User: A cysteine flanked by valine and arginine sits in a strand of my target, a Wzt C-terminal domain-containing protein from Nitrospirota.

Target sequence: MSDVVKPSVQAFLVCDQVIEDSVTKKKCLIGLFTHLQAVSFPFQHSQMGLYFCLTDAEGTYHFDIDLIYLNNEQLVCRATLPNIAIGDRLQISDFGINIPSLVFPAPGRYEFRLRMEGHLIAQKDFSVMQMPTHQTA

Starting antibody Fv: VH: EVQLLESGGGLVQPGGSLRLSCAASGFTFSDNEMSWVRQAPGKGLEWVSAINKSGNKTYYADSVKGRFTISRDNSKNTLYLQMNSLRAEDTAVYYCARLDLGKTSGFDLWGRGTLVTVSS VL: QSVLTQPPSVSAAPGQKVTISCSGSSSNIGATLVSWYQQLPGTAPKLLIYDNNKRPSGIPDRFSGSKSGTSATLGITGLQTGDEADYYCGTVDFSIDANVFGGGTKLTVL

Predicted complex (target, then binder):
Amino acid sequence: MSDVVKPSVQAFLVCDQVIEDSVTKKKCLIGLFTHLQAVSFPFQHSQMGLYFCLTDAEGTYHFDIDLIYLNNEQLVCRATLPNIAIGDRLQISDFGINIPSLVFPAPGRYEFRLRMEGHLIAQKDFSVMQMPTHQTA
Amino acid sequence: EVQLLESGGGLVQPGGSLRLSCAASGFTFSDNEMSWVRQAPGKGLEWVSAINKSGNKTYYADSVKGRFTISRDNSKNTLYLQMNSLRAEDTAVYYCARLDLGKTSGFDLWGRGTLVTVSS
Amino acid sequence: QSVLTQPPSVSAAPGQKVTISCSGSSSNIGATLVSWYQQLPGTAPKLLIYDNNKRPSGIPDRFSGSKSGTSATLGITGLQTGDEADYYCGTVDFSIDANVFGGGTKLTVL
Repeated sequence: MSDVVKPSVQAFLVCDQVIEDSVTKKKCLIGLFTHLQAVSFPFQHSQMGLYFCLTDAEGTYHFDIDLIYLNNEQLVCRATLPNIAIGDRLQISDFGINIPSLVFPAPGRYEFRLRMEGHLIAQKDFSVMQMPTHQTA
Repeated sequence: EVQLLESGGGLVQPGGSLRLSCAASGFTFSDNEMSWVRQAPGKGLEWVSAINKSGNKTYYADSVKGRFTISRDNSKNTLYLQMNSLRAEDTAVYYCARLDLGKTSGFDLWGRGTLVTVSS
Repeated sequence: QSVLTQPPSVSAAPGQKVTISCSGSSSNIGATLVSWYQQLPGTAPKLLIYDNNKRPSGIPDRFSGSKSGTSATLGITGLQTGDEADYYCGTVDFSIDANVFGGGTKLTVL
């Protein structure tokens, strides 16, 4: 395992949805954000998109995407990607992933971490904020 | 060999203090979050405290807040728990436990435990 | 009183199947990942299941985990006398910002 070629991450982006044009095969990132707002927690978000772009990759790679709640540094969710084979280091490869039914347990800061063979290679944080409560106090 | 070894337990009077140590070996200690988990005689597991990789964020169960202080010395591969103002209900076996969030969501390595008895 | 509720005991004969339940809330099991621990008599706990349903290396596949809603279940098939132990569920509770364990379940193999 120690001899896996380590790719360079050109982009790691969070959005509401990634879609692919069926003709051109280009990816569209819908709803880029720096924060989400929720009335109550746990907050179930129906879908979230992730996009990442690699260069200098050659070999078969195992990727995991971890969601970390930064306030307590605990793992909330892990998504494991199918193995990805890239045969040419000069190839620029991009990947779009939609994660359904993602749950945010509390307001605060969250971070997606992209791991390759267990090693952290990219990260992207965002905030999930509690909307102001009604005057019920 | 990958292991955690607790020490510093013993008999102490109520109101007294003890300092527990946990020596880590066989893995990169500074890559891991650490916790203390205790078990009173004949009872279940109770999480006590946690500390992040660098040691700059600490977390405590309500039952020990203000009395216990978790710390770590990454240069010595050692985790500490300073226990002050001890009470009879603190009597337990204290376990050192490792969390490697890059691999698991649970405590994947536990020490043998050290017994703390708070005798009235 | 544990934040997570487990039956105090379960029993079954060798070769049989048993399940151990763990009931929580939307602030813990409903919000994040569940782990299970086996504690053999006189020993430290051992991680048995993580990420709801994954086994660490060395744990046989007759141990399984699942999660639905605010509840988790540990399944053990092909029971052996060596499986007599206490079993604990564990997770993070985000309303109190703490790790929490169930009260434990004593498994007896008849």

How should I read the results?

Reply: All structures and binding effects here are computed predictions, not experimental observations. Numbering is sequential along each chain. Antibody residues carry VH or VL, and unlabelled residues are the target's.

User: What do VL p.Ser26Arg and VL p.Asp97Asn do?

Reply: The modelled interaction gets stronger, making this mutant the running best. The starting antibody has no reliable placement on the target. Now VL Arg26, in CDR-L1, rests against loop residue Pro42 and hydrogen-bonds to its backbone, while VL Asn97, in CDR-L3, grazes Tyr69 and Asn72. Either substitution could be responsible.

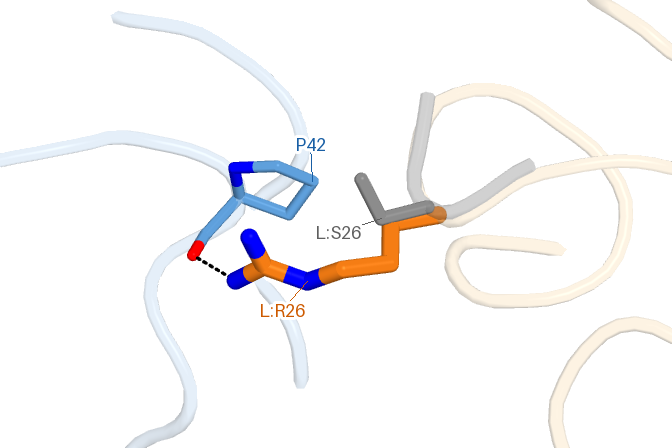
VL p.Ser26Arg beside Pro42, with the old side chain gray, the new one orange and the target blue. Here and below, any dashes link polar atoms that lie close in one sampled model; some don't hold up in repeat predictions, and the text doesn't count them.

User: And adding VL p.Asn97Gln with VL p.Asn99Tyr?

Reply: The modelled interaction becomes much weaker, so neither stays. The CDR-L3 asparagines lightly touch Tyr69, Asn72 and Gln74, whereas the mutant cannot be placed confidently. Larger side chains may fit poorly together here.

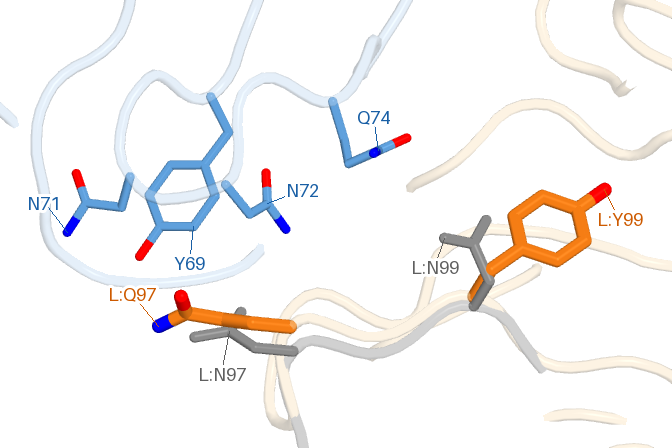
VL p.Asn97Gln and VL p.Asn99Tyr laid onto the earlier pose, near Tyr69, Asn72 and Gln74.

User: What about VH p.Gly102Asn with VL p.Gly30Ser?

Reply: This pair greatly weakens the modelled interaction and is dropped. VH Gly102, in CDR-H3, skims Asp66, Arg78 and Arg115, and VL Gly30 skims Val103. Replacing both leaves no dependable pose, perhaps because one loop needs glycine's flexibility.

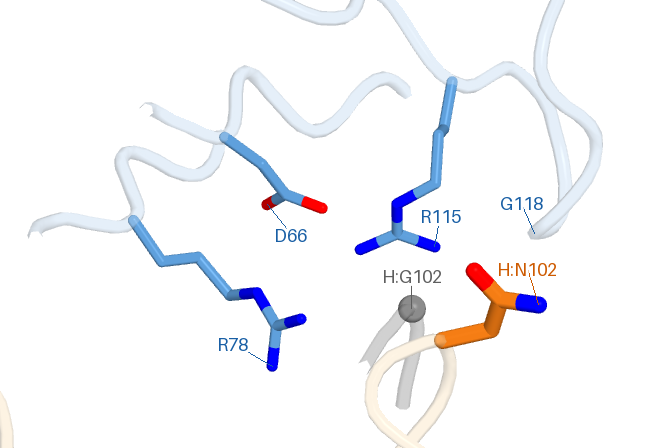
VH p.Gly102Asn near Asp66, Arg78 and Arg115.

User: How do VH p.Ser54Asp and VH p.Leu99Lys fare?

Reply: A much stronger modelled interaction makes this the running best. Where VH Leu99 only brushes Gln74, lysine donates a hydrogen bond to it. VH Glu33 also bonds to Gln74 and no longer sits close to the like-charged Glu73. VH position 54 makes no lasting contact either way, so lysine is the likelier cause, though no mutant isolates it.

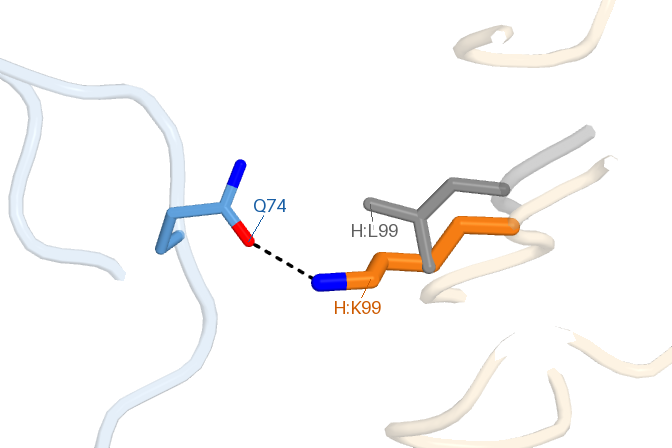
VH p.Leu99Lys beside Gln74.

User: What follows from VH p.Gly102Pro with VL p.Asn99Arg?

Reply: The modelled interaction gets weaker, and the running best stands. Light touches become closer contacts: proline meets Arg115 and makes a backbone hydrogen bond to Arg78, while arginine lies against Gln74. However, VL Thr32 loses its bond to the Val76 backbone and VL Leu33 leaves Cys77, which may outweigh those gains.

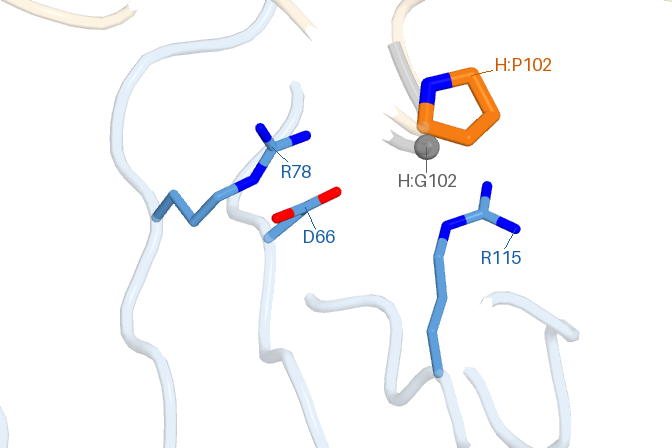
VH p.Gly102Pro near Asp66, Arg78 and Arg115.

User: And VH p.Lys99Ile with VL p.Arg26Ser?

Reply: They leave the modelled interaction far weaker and are discarded. Isoleucine cannot supply lysine's hydrogen bond to Gln74, serine offers less reach toward Pro42, and no convincing pose remains. Either loss could matter.

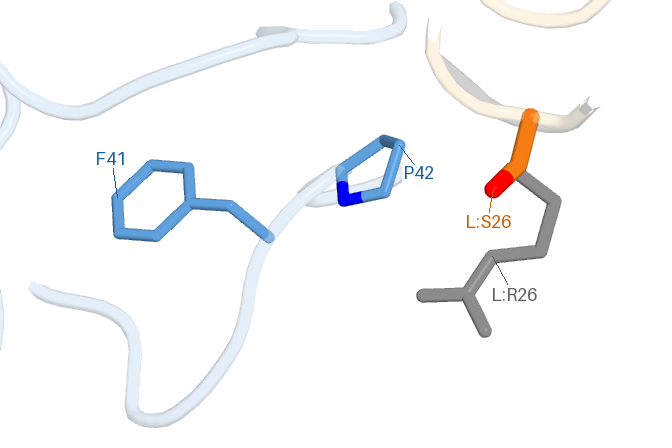
VL p.Arg26Ser beside Phe41 and Pro42.

User: What about VL p.Arg26Glu with VL p.Asn97Pro?

Reply: The modelled interaction weakens, so neither is kept. Glutamate lies against Pro42 as arginine does, but proline loses the hydrogen bond that VL Asn97 makes to Asn72 in the running best. That loss or the charge reversal could explain it.

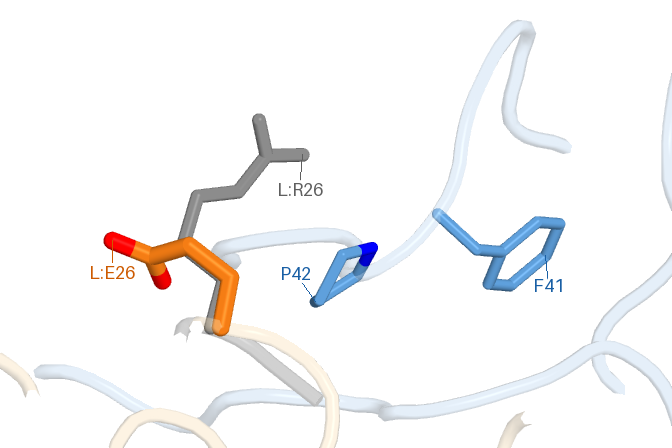
VL p.Arg26Glu beside Phe41 and Pro42.

User: How about VH p.Gly102Tyr with VH p.Lys103Asp?

Reply: The modelled interaction is much weaker, and both are dropped. Tyrosine settles against Arg115, and aspartate grazes Arg78 just as lysine does. Elsewhere, VL Leu33 again loses Cys77, suggesting a disturbed fit along that strand.

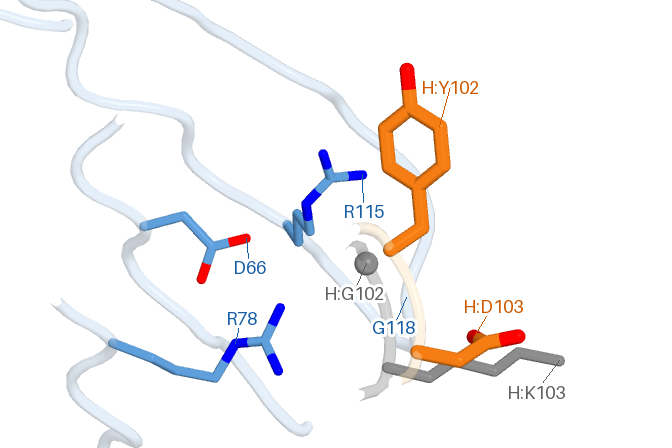
VH p.Gly102Tyr and VH p.Lys103Asp near Asp66, Arg78 and Arg115.

User: What happens with VL p.Ser27Ala and VL p.Asp51Ser?

Reply: A far weaker modelled interaction rules this mutant out, and its placement is uncertain. VL Ser27 only brushes Pro42, but VL Asp51, in CDR-L2, forms a salt bridge with Arg78. Losing that charge pair is the more plausible cause.

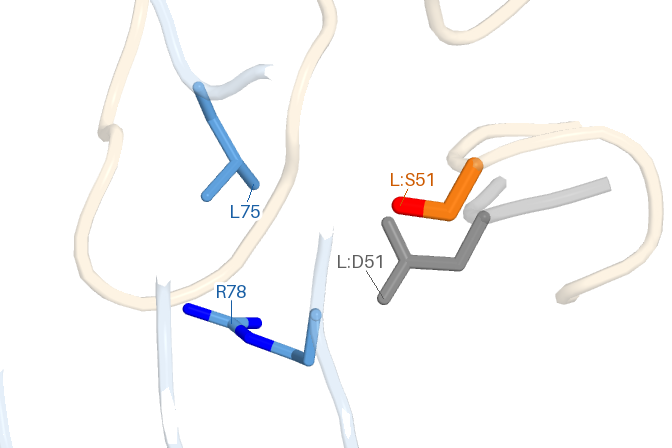
VL p.Asp51Ser near Leu75 and Arg78.

User: And VH p.Glu33Arg with VL p.Asn99Glu?

Reply: Together they strengthen the modelled interaction and join the running best. VH Glu33's hydrogen bond to Gln74 goes, but VL Glu99 supplies one where asparagine hardly reaches. VH Arg33, in CDR-H1, lies along Gln74 and bonds to the Asn72 backbone. Its positive charge may also suit nearby Glu73.

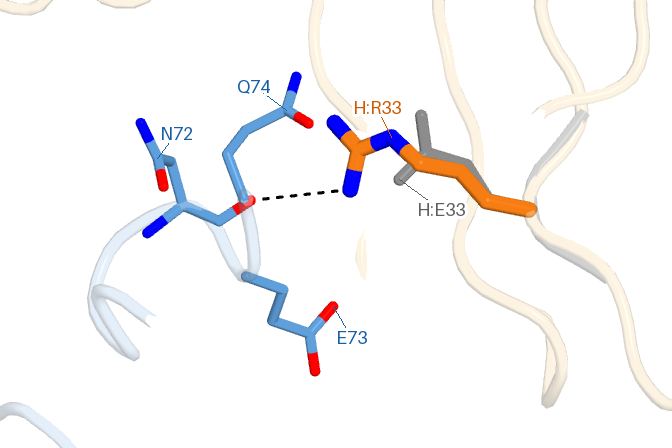
VH p.Glu33Arg beside Asn72, Glu73 and Gln74.

User: What do VL p.Ala31Leu and VL p.Leu33Trp do?

Reply: They weaken the modelled interaction sharply and are not kept. Tryptophan covers the same Leu75, Val76 and Cys77 as VL Leu33. VL Leu31 adds Pro42 to alanine's Pro105 contact, but VL Arg26 loses Pro42, suggesting crowding. VH Asn52 also loses its bond to Glu73, although VH Tyr59 gains contacts with Leu70, Asn71 and Glu73.

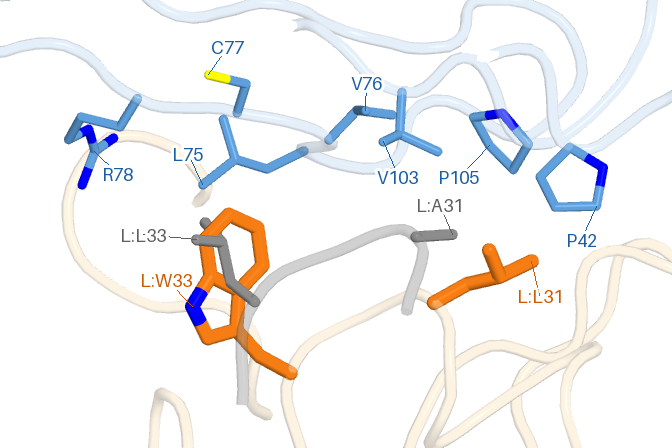
VL p.Leu33Trp and VL p.Ala31Leu near Pro42, Leu75, Val76, Cys77 and Pro105.

User: How do VH p.Thr104Tyr and VH p.Ser105Asn compare?

Reply: The modelled interaction is about the same, so the running best stays. Both original residues graze Arg78. Tyrosine finds no steady partner, asparagine sits closer against Leu75, and VL Leu33 loses Val76. These small changes may cancel.

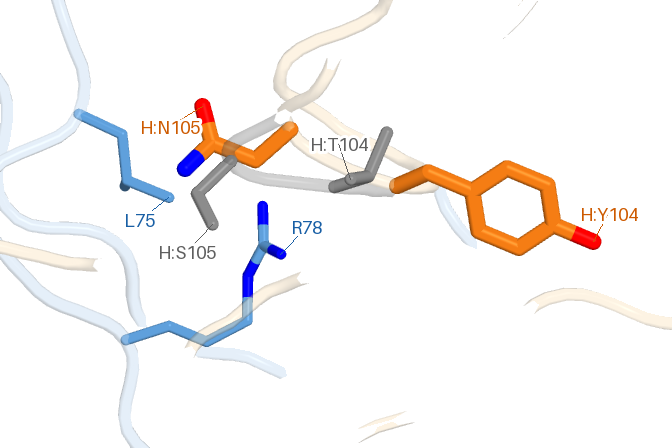
VH p.Ser105Asn and VH p.Thr104Tyr near Leu75 and Arg78.

User: What about VH p.Arg33Trp with VH p.Gly102Phe?

Reply: The modelled interaction gets much weaker, and neither carries forward. Tryptophan lies against Glu73, giving up arginine's Asn72 and Gln74 contacts. Phenylalanine meets Arg115 and bonds to it through its own backbone, and VL Phe94 gains Gln74. Those gains apparently cannot compensate, as VH Tyr59 also loses its Glu73 bond and VL Leu33 loses Val76 and Cys77.

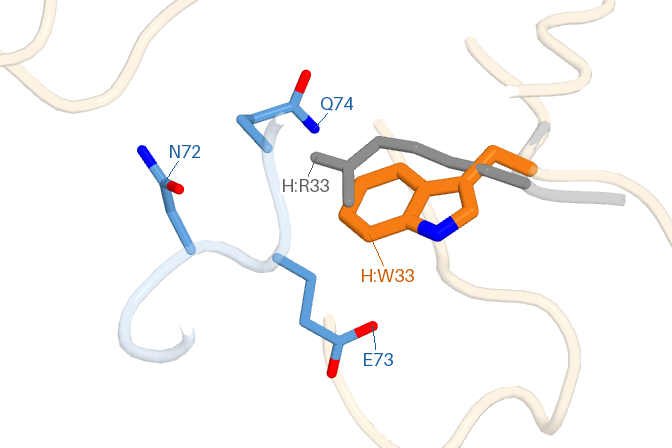
VH p.Arg33Trp beside Asn72, Glu73 and Gln74.

User: And VH p.Arg33Leu with VL p.Ala31Ile?

Reply: This mutant has a far weaker modelled interaction and is set aside. Leucine merely skims Glu73 and Gln74, lacking arginine's bond to Asn72. Isoleucine adds Pro42 and Val103 contacts, but VL Arg26 loses Pro42 and VH Tyr59 loses its Glu73 bond.

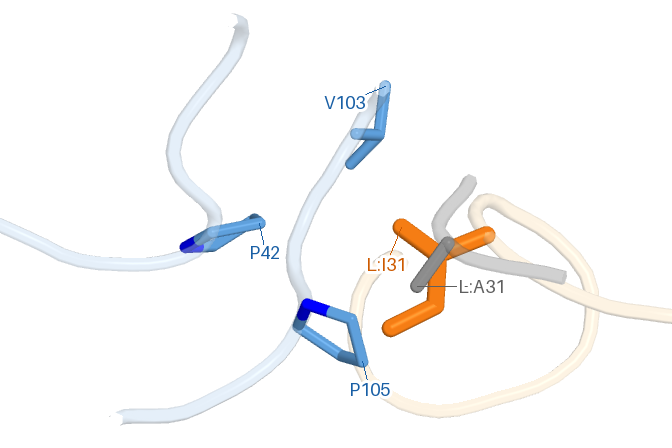
VL p.Ala31Ile near Pro42, Val103 and Pro105.

User: What if VL p.Ala31Ile comes with VH p.Thr104Met?

Reply: The modelled interaction is weaker than that of the running best, which stays. Methionine grazes Arg78 like threonine. Isoleucine again reaches Pro42 and Val103, while VL Arg26 loses its Pro42 hydrogen bond and VL Leu33 loses Val76 and Cys77. Bulk at VL position 31 seems to displace its neighbours.

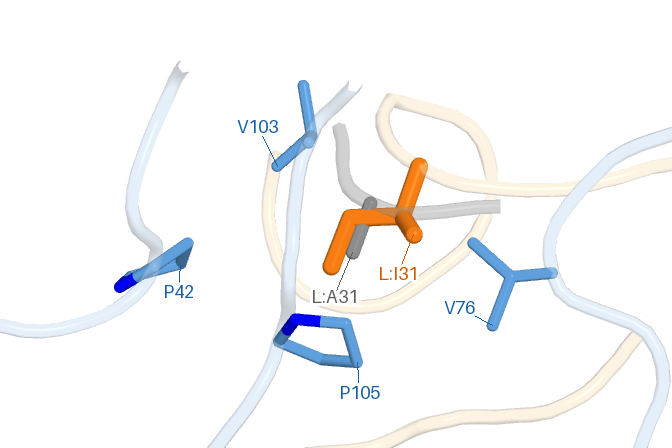
VL p.Ala31Ile near Pro42, Val76, Val103 and Pro105.

User: How about VH p.Tyr59Phe with VH p.Gly102Ile?

Reply: The modelled interaction is essentially unchanged, and neither is adopted. Phenylalanine keeps the Asn72 contact but lacks the hydroxyl that bonds to Glu73. Isoleucine meets Arg115 and makes a backbone bond to Arg78, while VH Lys57 gains one to the Leu70 backbone. Gains may balance the loss, and VH Gly102 appears replaceable.

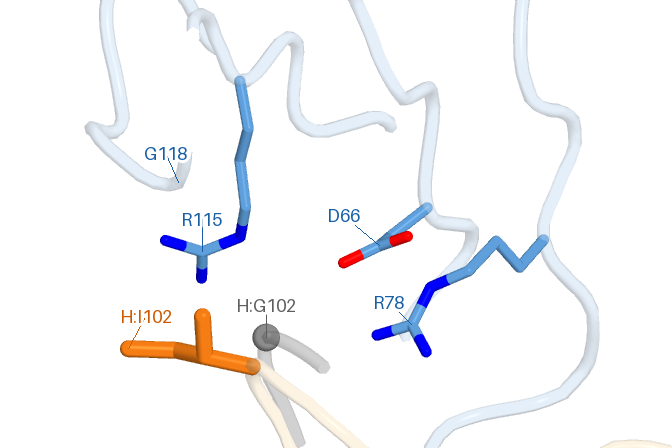
VH p.Gly102Ile near Asp66, Arg78 and Arg115.

User: Which design is best overall?

Reply: The one carrying VH p.Glu33Arg, p.Ser54Asp and p.Leu99Lys with VL p.Ser26Arg, p.Asp97Asn and p.Asn99Glu. Its modelled interaction is much stronger than the starting antibody's, with a confidently predicted interface.

Final sequences: VH: EVQLLESGGGLVQPGGSLRLSCAASGFTFSDNRMSWVRQAPGKGLEWVSAINKDGNKTYYADSVKGRFTISRDNSKNTLYLQMNSLRAEDTAVYYCARKDLGKTSGFDLWGRGTLVTVSS VL: QSVLTQPPSVSAAPGQKVTISCSGSRSNIGATLVSWYQQLPGTAPKLLIYDNNKRPSGIPDRFSGSKSGTSATLGITGLQTGDEADYYCGTVDFSINAEVFGGGTKLTVL

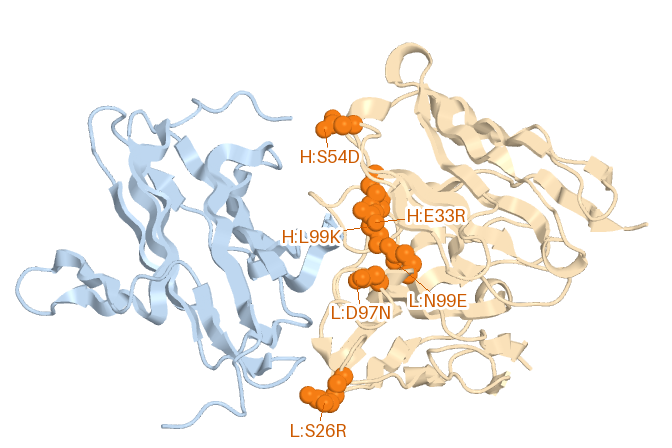
The whole final complex, with the target pale blue, the antibody pale orange and side chains that differ from the start as orange spheres.

User: What does this target want from a binder?

Reply: The predictions favor hydrogen-bonding partners for Asn72, Glu73 and Gln74, supplied by VH Arg33, VH Asn52, VH Tyr59, VH Lys99 and VL Glu99. Along the strand, VL Thr32 bonds to the target backbone, VL Leu33 and VL Phe94 provide hydrophobic packing, and acidic VL Asp51 pairs with Arg78, which the CDR-H3 backbone also holds. Long, polar VL Arg26 suits Pro42, with small VL Ala31 against Pro105.

Because the substitutions come in pairs, individual preferences remain inferences. The predictions argue against hydrophobic residues at VH positions 33 and 99, aromatics at VH position 102, bulk at VL position 31, removing the charge at VL position 51, and new contacts that come at the cost of VL Leu33's hold on Cys77.